A binder for this bacterial type III effector has to handle a mixed surface, where greasy leucines and aromatic rings lie among acidic side chains and the polar backbone of loops. Covering the nonpolar patches is generally favorable, but any polar group buried along the way needs a partner to replace the water it loses. The structures and binding effects described here are plausible, but all are computed and none has been measured.

The target sequence is: MALGFGMKMELQQFLDALASSPEKIEFETTMAVIEDNYDFTPAAFTNGNTQNDANENNGSCKIFAFGLLNALDKEATLACFGRFYREDVLLHPENNDHQNIRNFMVTGWEGIQFETSALTAK

The starting design, an 87-residue minibinder, is: VSDEEARRILTPEEFAEFQRASKREKRRAARLFRRIYEARRDPDPAAFARELAARREAKLNFLALQIRDRILRRRRRRRRRGGRRRA

Here is the predicted structure of the unmutated complex.
């Protein structure tokens, strides 16, 4: 079996899982899929009221870039954060952790602007 | 906190309690998240249009950056191969 089919199916399998079982997505799985399918370059980006320098919040940087490249809506992009979103943020609306997730919940794609390219397809 | 990280930090008894509490919390989170996710199937039309436009604009800006980066990478490769010793 060619490994090339595995990589392409792995991305599509992830996107299918995101659509059908978003509550089961784990952050580590999102990171692995991104790493397997893209070359990452740290990039500065704005997310609502948060300014992120390159290398400050690489998980968020990767997920927002991944969401743009795969046409994910706001909630599908949030689901890529796994338990950071659905447990840490969603169950604790009064907390101030995970500011990139919380800001994206408010401003969504309107608040996202990259200064450089973060992801390039392999 | 992952189960693997919790297992390393906690005693076996503490980890068993973490597993029970984590399981209940994960089910609650999954139910809340599923309701939010299902609610987006029939969005307010104006909000849906704004989100789609915003995503498309952000994507276009991002793709422009990708094109710029590809051009710069080709220039750096050409300088290393054909342009070394120019400086």
């Amino acid at each position: 079996m060619a490994l090339g089919f595995g990589m392409k199916m792995e991305l599509q399998q992830f996107l299918d899982a995101l659509a059908s079982s978003p509550e089961k997505i784990e952050f580590e799985t999102t990171m692995a899929v991104i790493e397997d399918n893209y070359d990452f370059t740290p990039a500065a980006f704005t997310n609502g009221n948060t300014q992120n320098d390159a290398n400050e919040n690489n998980g968020s940087c990767k997920i927002f870039a991944f969401g743009l490249l795969n046409a994910l809506d706001k909630e599908a992009t949030l689901a890529c954060f796994g338990r950071f979103y659905r447990e840490d943020v969603l169950l604790h609306p009064e907390n101030n952790d995970h500011q990139n997730i919380r800001n994206f919940m408010v401003t969504g794609w309107e608040g996202i602007q990259f200064e450089t390219s973060a992801l390039t397809a392999k | 906190v992952s189960d693997e990280e919790a297992r390393r930090i906690l005693t076996p008894e503490e980890f068993a309690e973490f597993q029970r509490a984590s399981k209940r919390e994960k089910r609650r989170a999954a139910r809340l998240f599923r309701r939010i996710y299902e609610a987006r199937r029939d969005p307010d039309p104006a909000a849906f249009a704004r989100e789609l436009a915003a995503r498309r604009e952000a994507k276009l800006n991002f793709l422009a950056l990708q094109i710029r980066d590809r051009i710069l990478r080709r220039r750096r490769r050409r300088r290393r191969r054909g342009g070394r010793r120019r400086a």

Two binder helices meet the target in the starting model. Helix 2 lies against a patch that includes the target's P22, E75, R86 and L91, while helix 3 runs past its L68, W109 and the stretch from F114 to L119. Mutations always refer to the binder. Each mutant is built on and compared with the current lead, which is replaced only by something better.

## Positions 66 and 68

What does Q66N+R68E do to the starting design? It is predicted to be very harmful. In helix 3, Q66 hydrogen-bonds to the backbone of target L119, and R68 brushes target E115 and T116. The mutant cannot be placed reliably. Asparagine may be too short for that bond, and glutamate may be repelled by target E115.

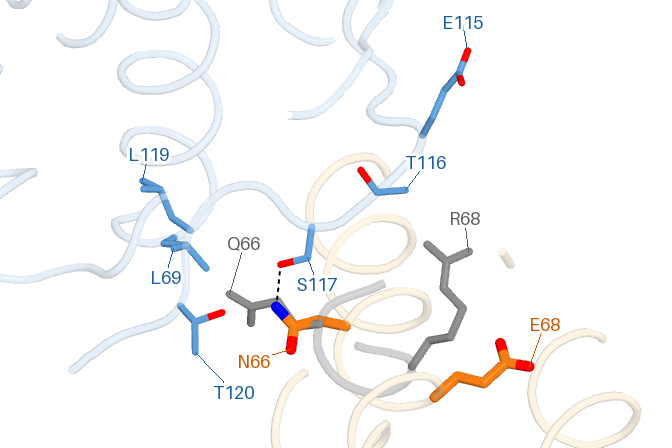
Q66N+R68E near target E115, T116 and L119, with old side chains in gray, new ones in orange and target residues in blue. These views use one predicted model apiece and draw its polar contacts as dashes; some don't hold up in repeat predictions, and the text doesn't count them.

## Positions 29 and 68

Is there room for A29I+R68W? The pair is predicted to destabilize the complex severely. A29, in helix 2, nestles against target R86, E87 and L91, while R68 only skims the target. Either bulky replacement could crowd its surroundings, but no dependable binding mode emerges to show which.

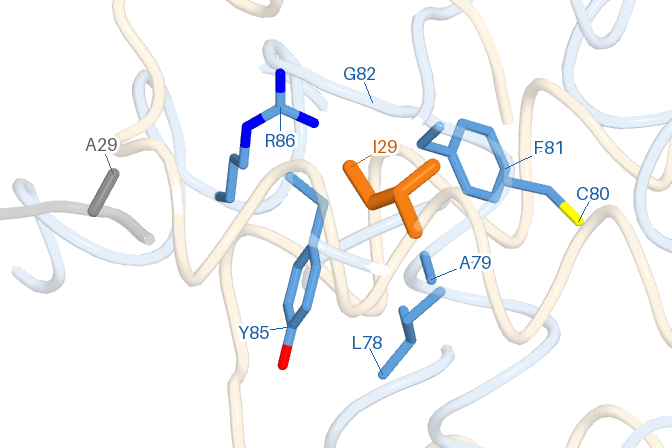
A29I laid onto the earlier design's pose, near target A79, Y85 and R86.

## Positions 58 and 59

How does helix 3 take A58V+K59I? The change is predicted to be highly harmful. Both original residues touch target L68, so extra hydrocarbon might seem welcome, yet the mutant's placement is uncertain. Valine and isoleucine both branch close to the backbone, which may make them awkward in this helix.

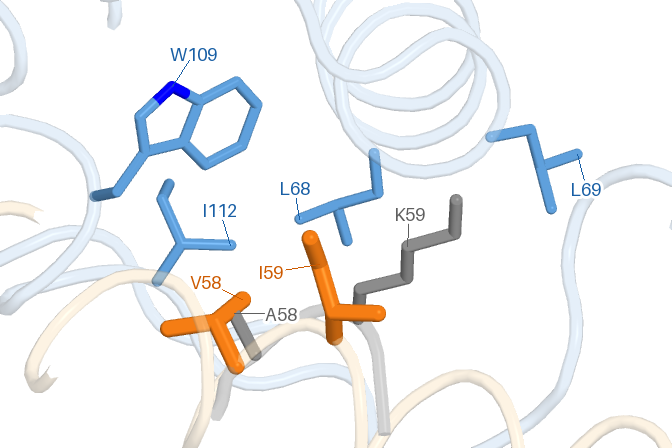
A58V+K59I beside target L68, L69 and W109.

## Positions 36 and 40

What happens with I36K+R40L? This mutant is predicted to be harmless, with no real gain, and is not kept. In helix 2, K36 retains isoleucine's contact with target L90 but loses target E75. In the following loop, L40 still touches target E75 but gives up arginine's salt bridge to target D73. Binder E51 also stops sitting close to that aspartate, so relief of a repulsion may offset the lost attraction.

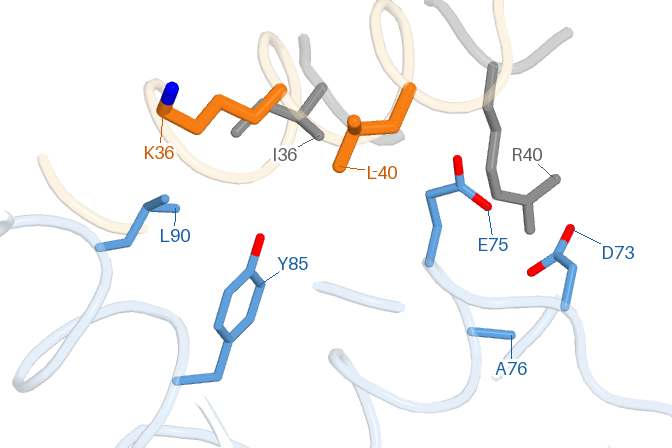
I36K+R40L near target D73, E75 and L90.

## Positions 5 and 66

Does E5Q+Q66A matter? It is predicted to be strongly destabilizing, and leaves no trustworthy model of the complex. E5, in helix 1, has no lasting contact with the target. That makes Q66A the likelier cause, since alanine has no side-chain amide to bond with the backbone of target L119.

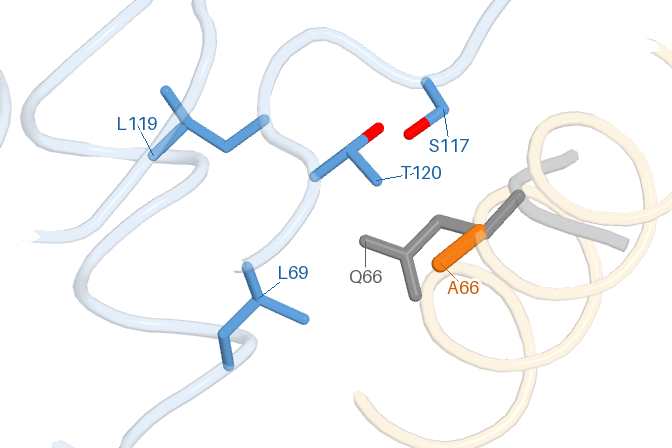
Q66A near target S117, L119 and T120.

## Positions 29 and 50

What about A29F+R50T? The combination is predicted to be harmful. Phenylalanine puts a large ring where alanine meets target R86, E87 and L91, and threonine replaces a helix 3 arginine that grazes target E110. The binding geometry becomes unclear. As with isoleucine, position 29 may lack space, though neither substitution is tested alone.

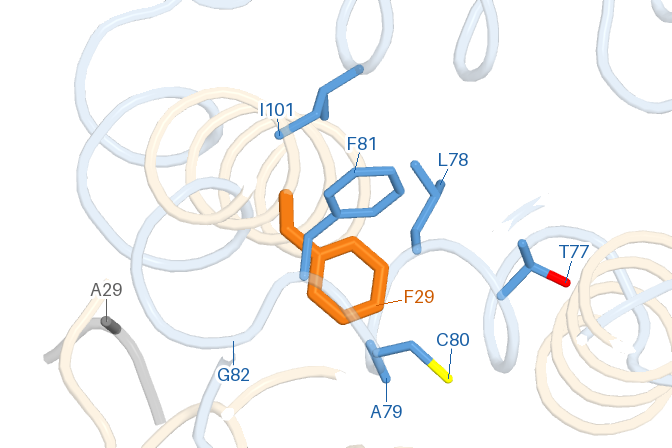
A29F laid onto the earlier design's pose, near target A79, C80 and F81.

## Positions 68 and 69

Can helix 3 accept R68N+D69S? These mutations are predicted to destabilize the complex. R68 makes only glancing contact with target E115 and T116, as D69 does with target S117. Such light contacts do not readily explain why the mutant finds no clear position on the target.

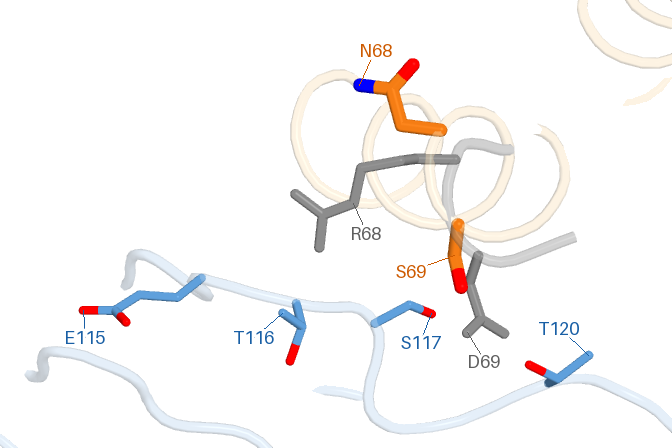
R68N+D69S beside target E115, T116 and S117.

## Positions 37 and 40

What follows from Y37A+R40A? It is predicted to be very harmful. Y37, in helix 2, rests on target P22, E75 and A76, and R40 pairs with target D73. No convincing arrangement remains. The salt bridge is expendable in the R40L mutant, so the trouble may lie in stripping both side chains at once.

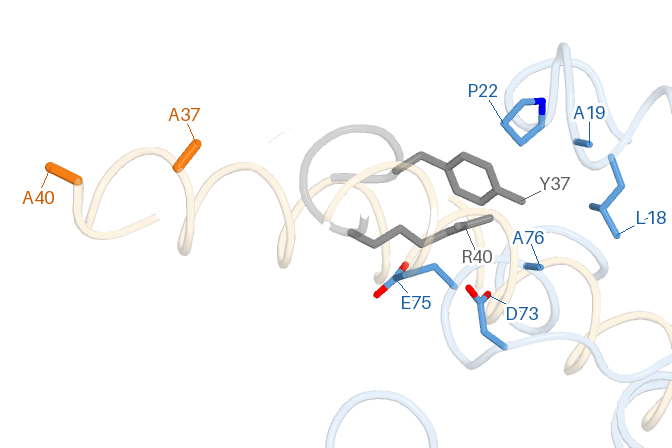
Y37A+R40A laid onto the earlier design's pose, near target P22, D73 and E75.

## Positions 37 and 58

How does Y37W+A58P fare? It is predicted to leave stability about unchanged, so the starting design remains the current lead. The binder shifts: W37 has no steady partner, and P58 meets target W109 in place of target L68. Helix 2 lets go of target L91, while helix 3 gains contacts, including a salt bridge from binder R56 to target E110. Proline usually disrupts helices, but the new contacts may compensate.

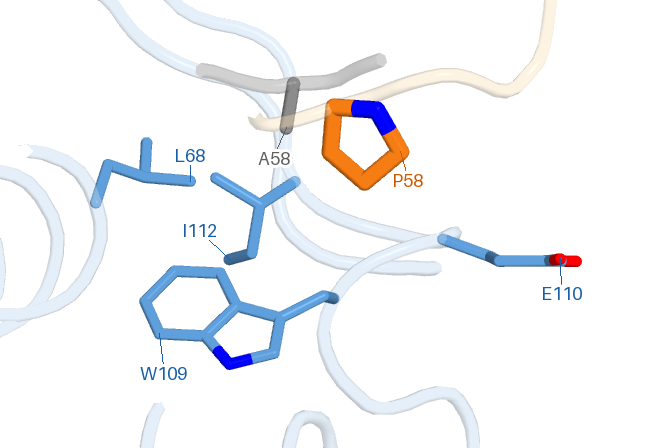
A58P near target L68, W109 and E110.

## Positions 61 and 62

What comes of N61R+F62Y? The pair is predicted to be helpful, and becomes the current lead. N61 has no steady partner, whereas the longer R61 hydrogen-bonds to the backbone of target I112. Y62 keeps phenylalanine's contacts with target A65, L68, L69, F114 and S117, and adds hydrogen bonds to the backbone of target A118 and L119. A ring tipped with a hydroxyl seems well suited to a greasy pocket with a polar rim, though the two mutations share the credit.

The binder also shifts. Its R55 and K59 gain bonds to the backbone of target A71 and L68 respectively, and its A58 meets target W109, while its E25 and A29 leave target L91.

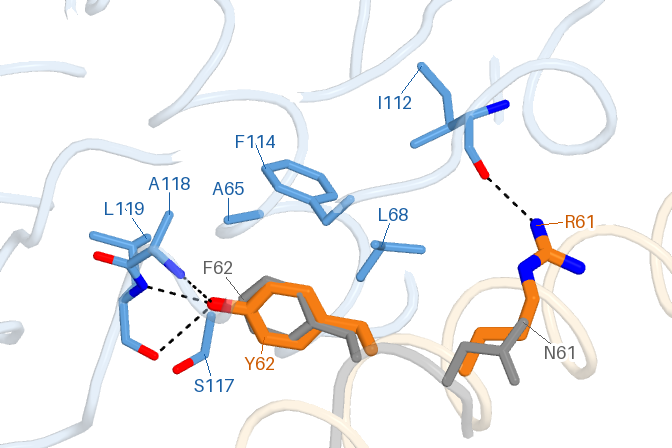
N61R+F62Y among target L68, I112, F114, A118 and L119.

## Positions 55 and 69

Is R55K+D69K tolerated? It is predicted to destabilize the complex greatly. In the current lead, R55 bonds to the backbone of target A71 and lies against target D73 and W109, while D69 bonds to both the backbone and side chain of target S117. The mutant has no reliable placement. Lysine lacks arginine's flat, multi-donor tip, and cannot accept hydrogen bonds as aspartate does.

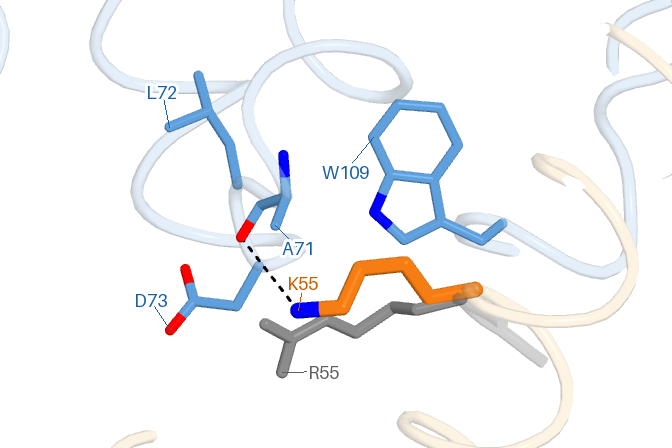
R55K near target A71, D73 and W109.

## Positions 61 and 65

What is the effect of R61L+L65M? The mutant is predicted to be highly harmful, with no well-defined binding mode. Leucine cannot reproduce the side-chain hydrogen bonding of R61, which reaches the backbone of target I112. Methionine, being more flexible, may also sit less snugly than L65 against target F114, E115 and T116.

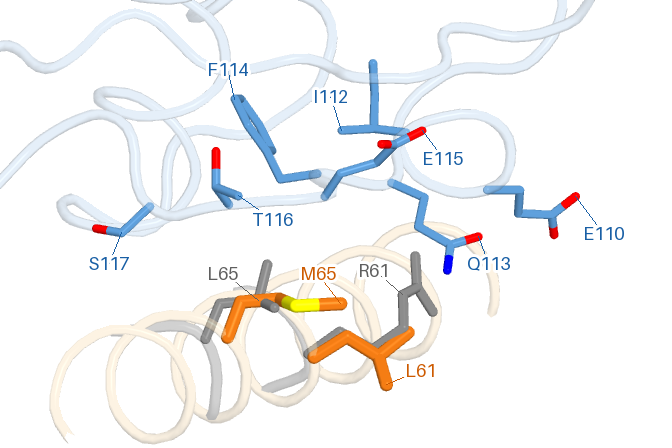
R61L+L65M beside target I112, F114, E115 and T116.

## Positions 54 and 59

What does A54I+K59R bring to helix 3? It is predicted to stabilize the complex greatly, and takes over as the current lead. I54 touches target W109 and E110, just as alanine does, and R59 keeps lysine's hydrogen bonds to the backbone of target L68 and L69. Unchanged partners leave the gain unexplained. Isoleucine may cover more of the tryptophan, and arginine may engage the backbone carbonyls better, but their contributions cannot be separated.

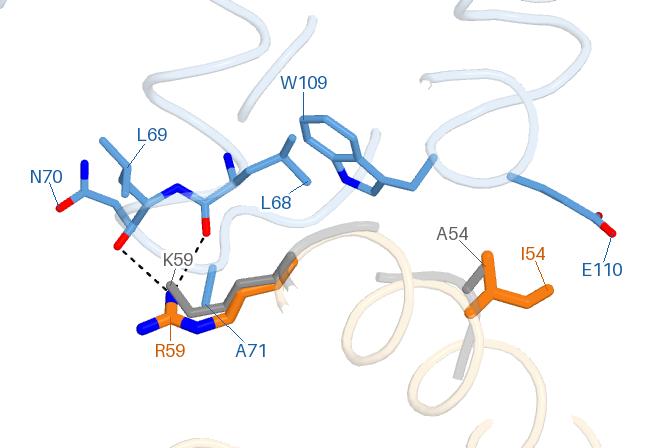
A54I+K59R near target L68, L69, W109 and E110.

## Positions 64 and 83

Does A64G+G83R make a difference? It is predicted to be very harmful. Neither position, one in helix 3 and one in the tail, steadily touches the target before or after. The binder nevertheless shifts, regaining helix 2 contacts with target E23 and L91 while its D69 loses a bond to target S117. Glycine may loosen helix 3, an indirect way to weaken an interface.

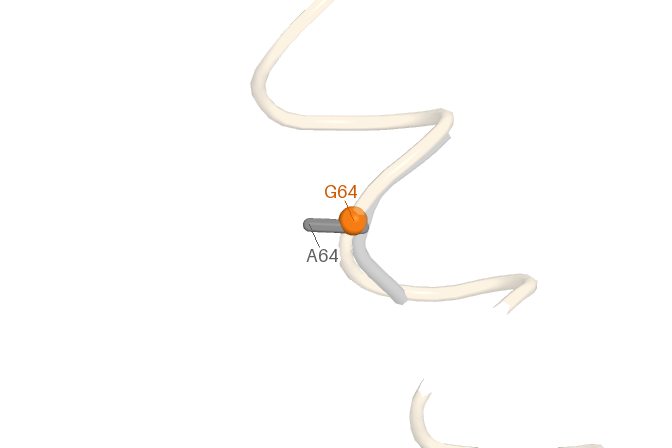
A64G, with no target residue close enough to be drawn.

## Positions 33 and 61

How about F33S+R61K? A large destabilization is predicted. F33, in helix 2, now only grazes target A71, and serine loses even that. K61 keeps the positive charge but drops the bond to target I112, and binder R55 loses its bond to target A71. Charge alone appears insufficient at position 61.

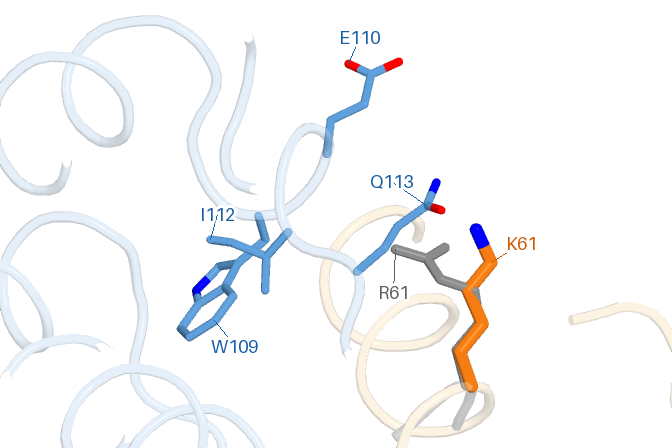
R61K near target W109, E110 and I112.

## Positions 61 and 69

Where does R61Q+D69E lead? It is predicted to be severely harmful. E69 preserves the bonds to target S117 and adds contact with target T116, but Q61 no longer reaches target I112. As the binder shifts, its R59 and R68 lose bonds to the backbone of target L69 and E115 respectively. Losing R61 is the likelier cause, though the longer acid could also displace the helix.

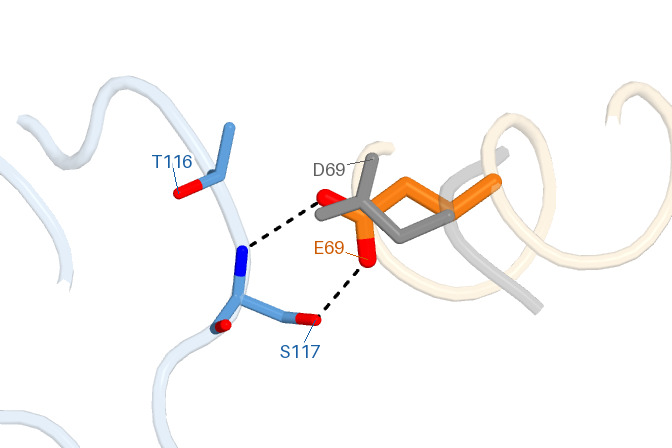
D69E beside target T116 and S117.

## Positions 55 and 65

Can the interface accommodate R55S+L65Y? The pair is predicted to be strongly destabilizing, and its position on the target is unresolved. Serine is probably too short to replace R55 against target A71 and W109, while tyrosine may be too large for the space L65 occupies beside target F114, E115 and T116.

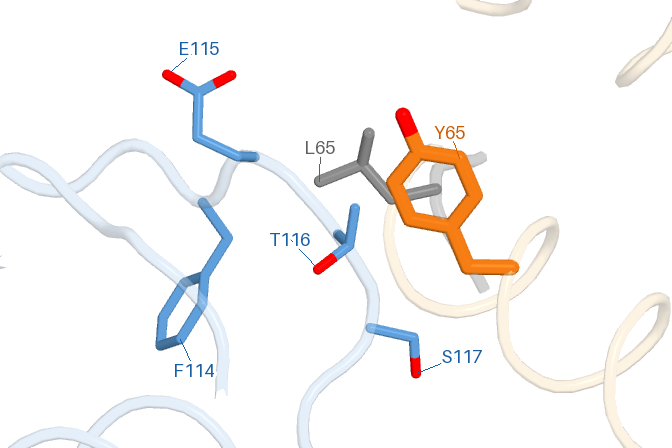
L65Y near target F114, E115 and T116.

## What this target wants

The best design overall carries A54I+K59R+N61R+F62Y and is predicted to bind far better than the start, with a confidently modelled interface.

Its sequence is: VSDEEARRILTPEEFAEFQRASKREKRRAARLFRRIYEARRDPDPAAFARELAIRREARLRYLALQIRDRILRRRRRRRRRGGRRRA

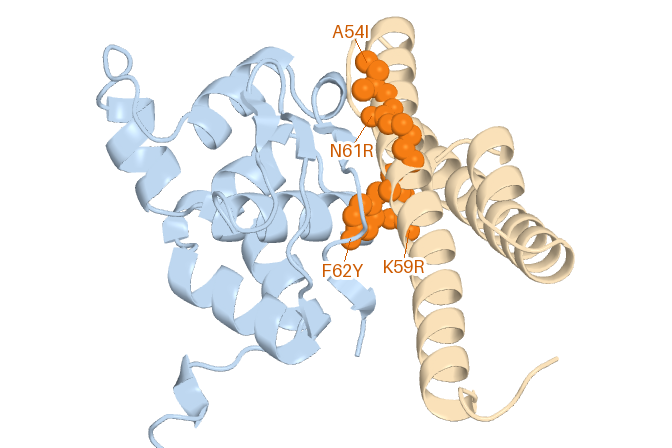
The whole final complex, with the target in pale blue, the binder in pale orange and side chains that differ from the start as orange spheres.

The predictions favor an interface carried by helix 3, with nonpolar contacts flanked by hydrogen bonds to the target's backbone. Binder I54 and A58 cover target W109, Y62 fills the pocket around target L68 and F114 while bonding to its rim, and L65 lies alongside target F114.

Long hydrogen-bond donors suit the surrounding positions: arginines at 55, 59, 61 and 68 reach the backbone of target A71, L68 and L69, I112, and E115 respectively. Binder Q66 bonds to target L119, and D69 to target S117.

The predictions argue against shortening these polar side chains, substituting lysine for arginine at 55 or 61, replacing L65 with methionine or tyrosine, adding bulk at 29, or putting glycine at 64. Because every mutant changes two residues, each of these preferences remains an inference.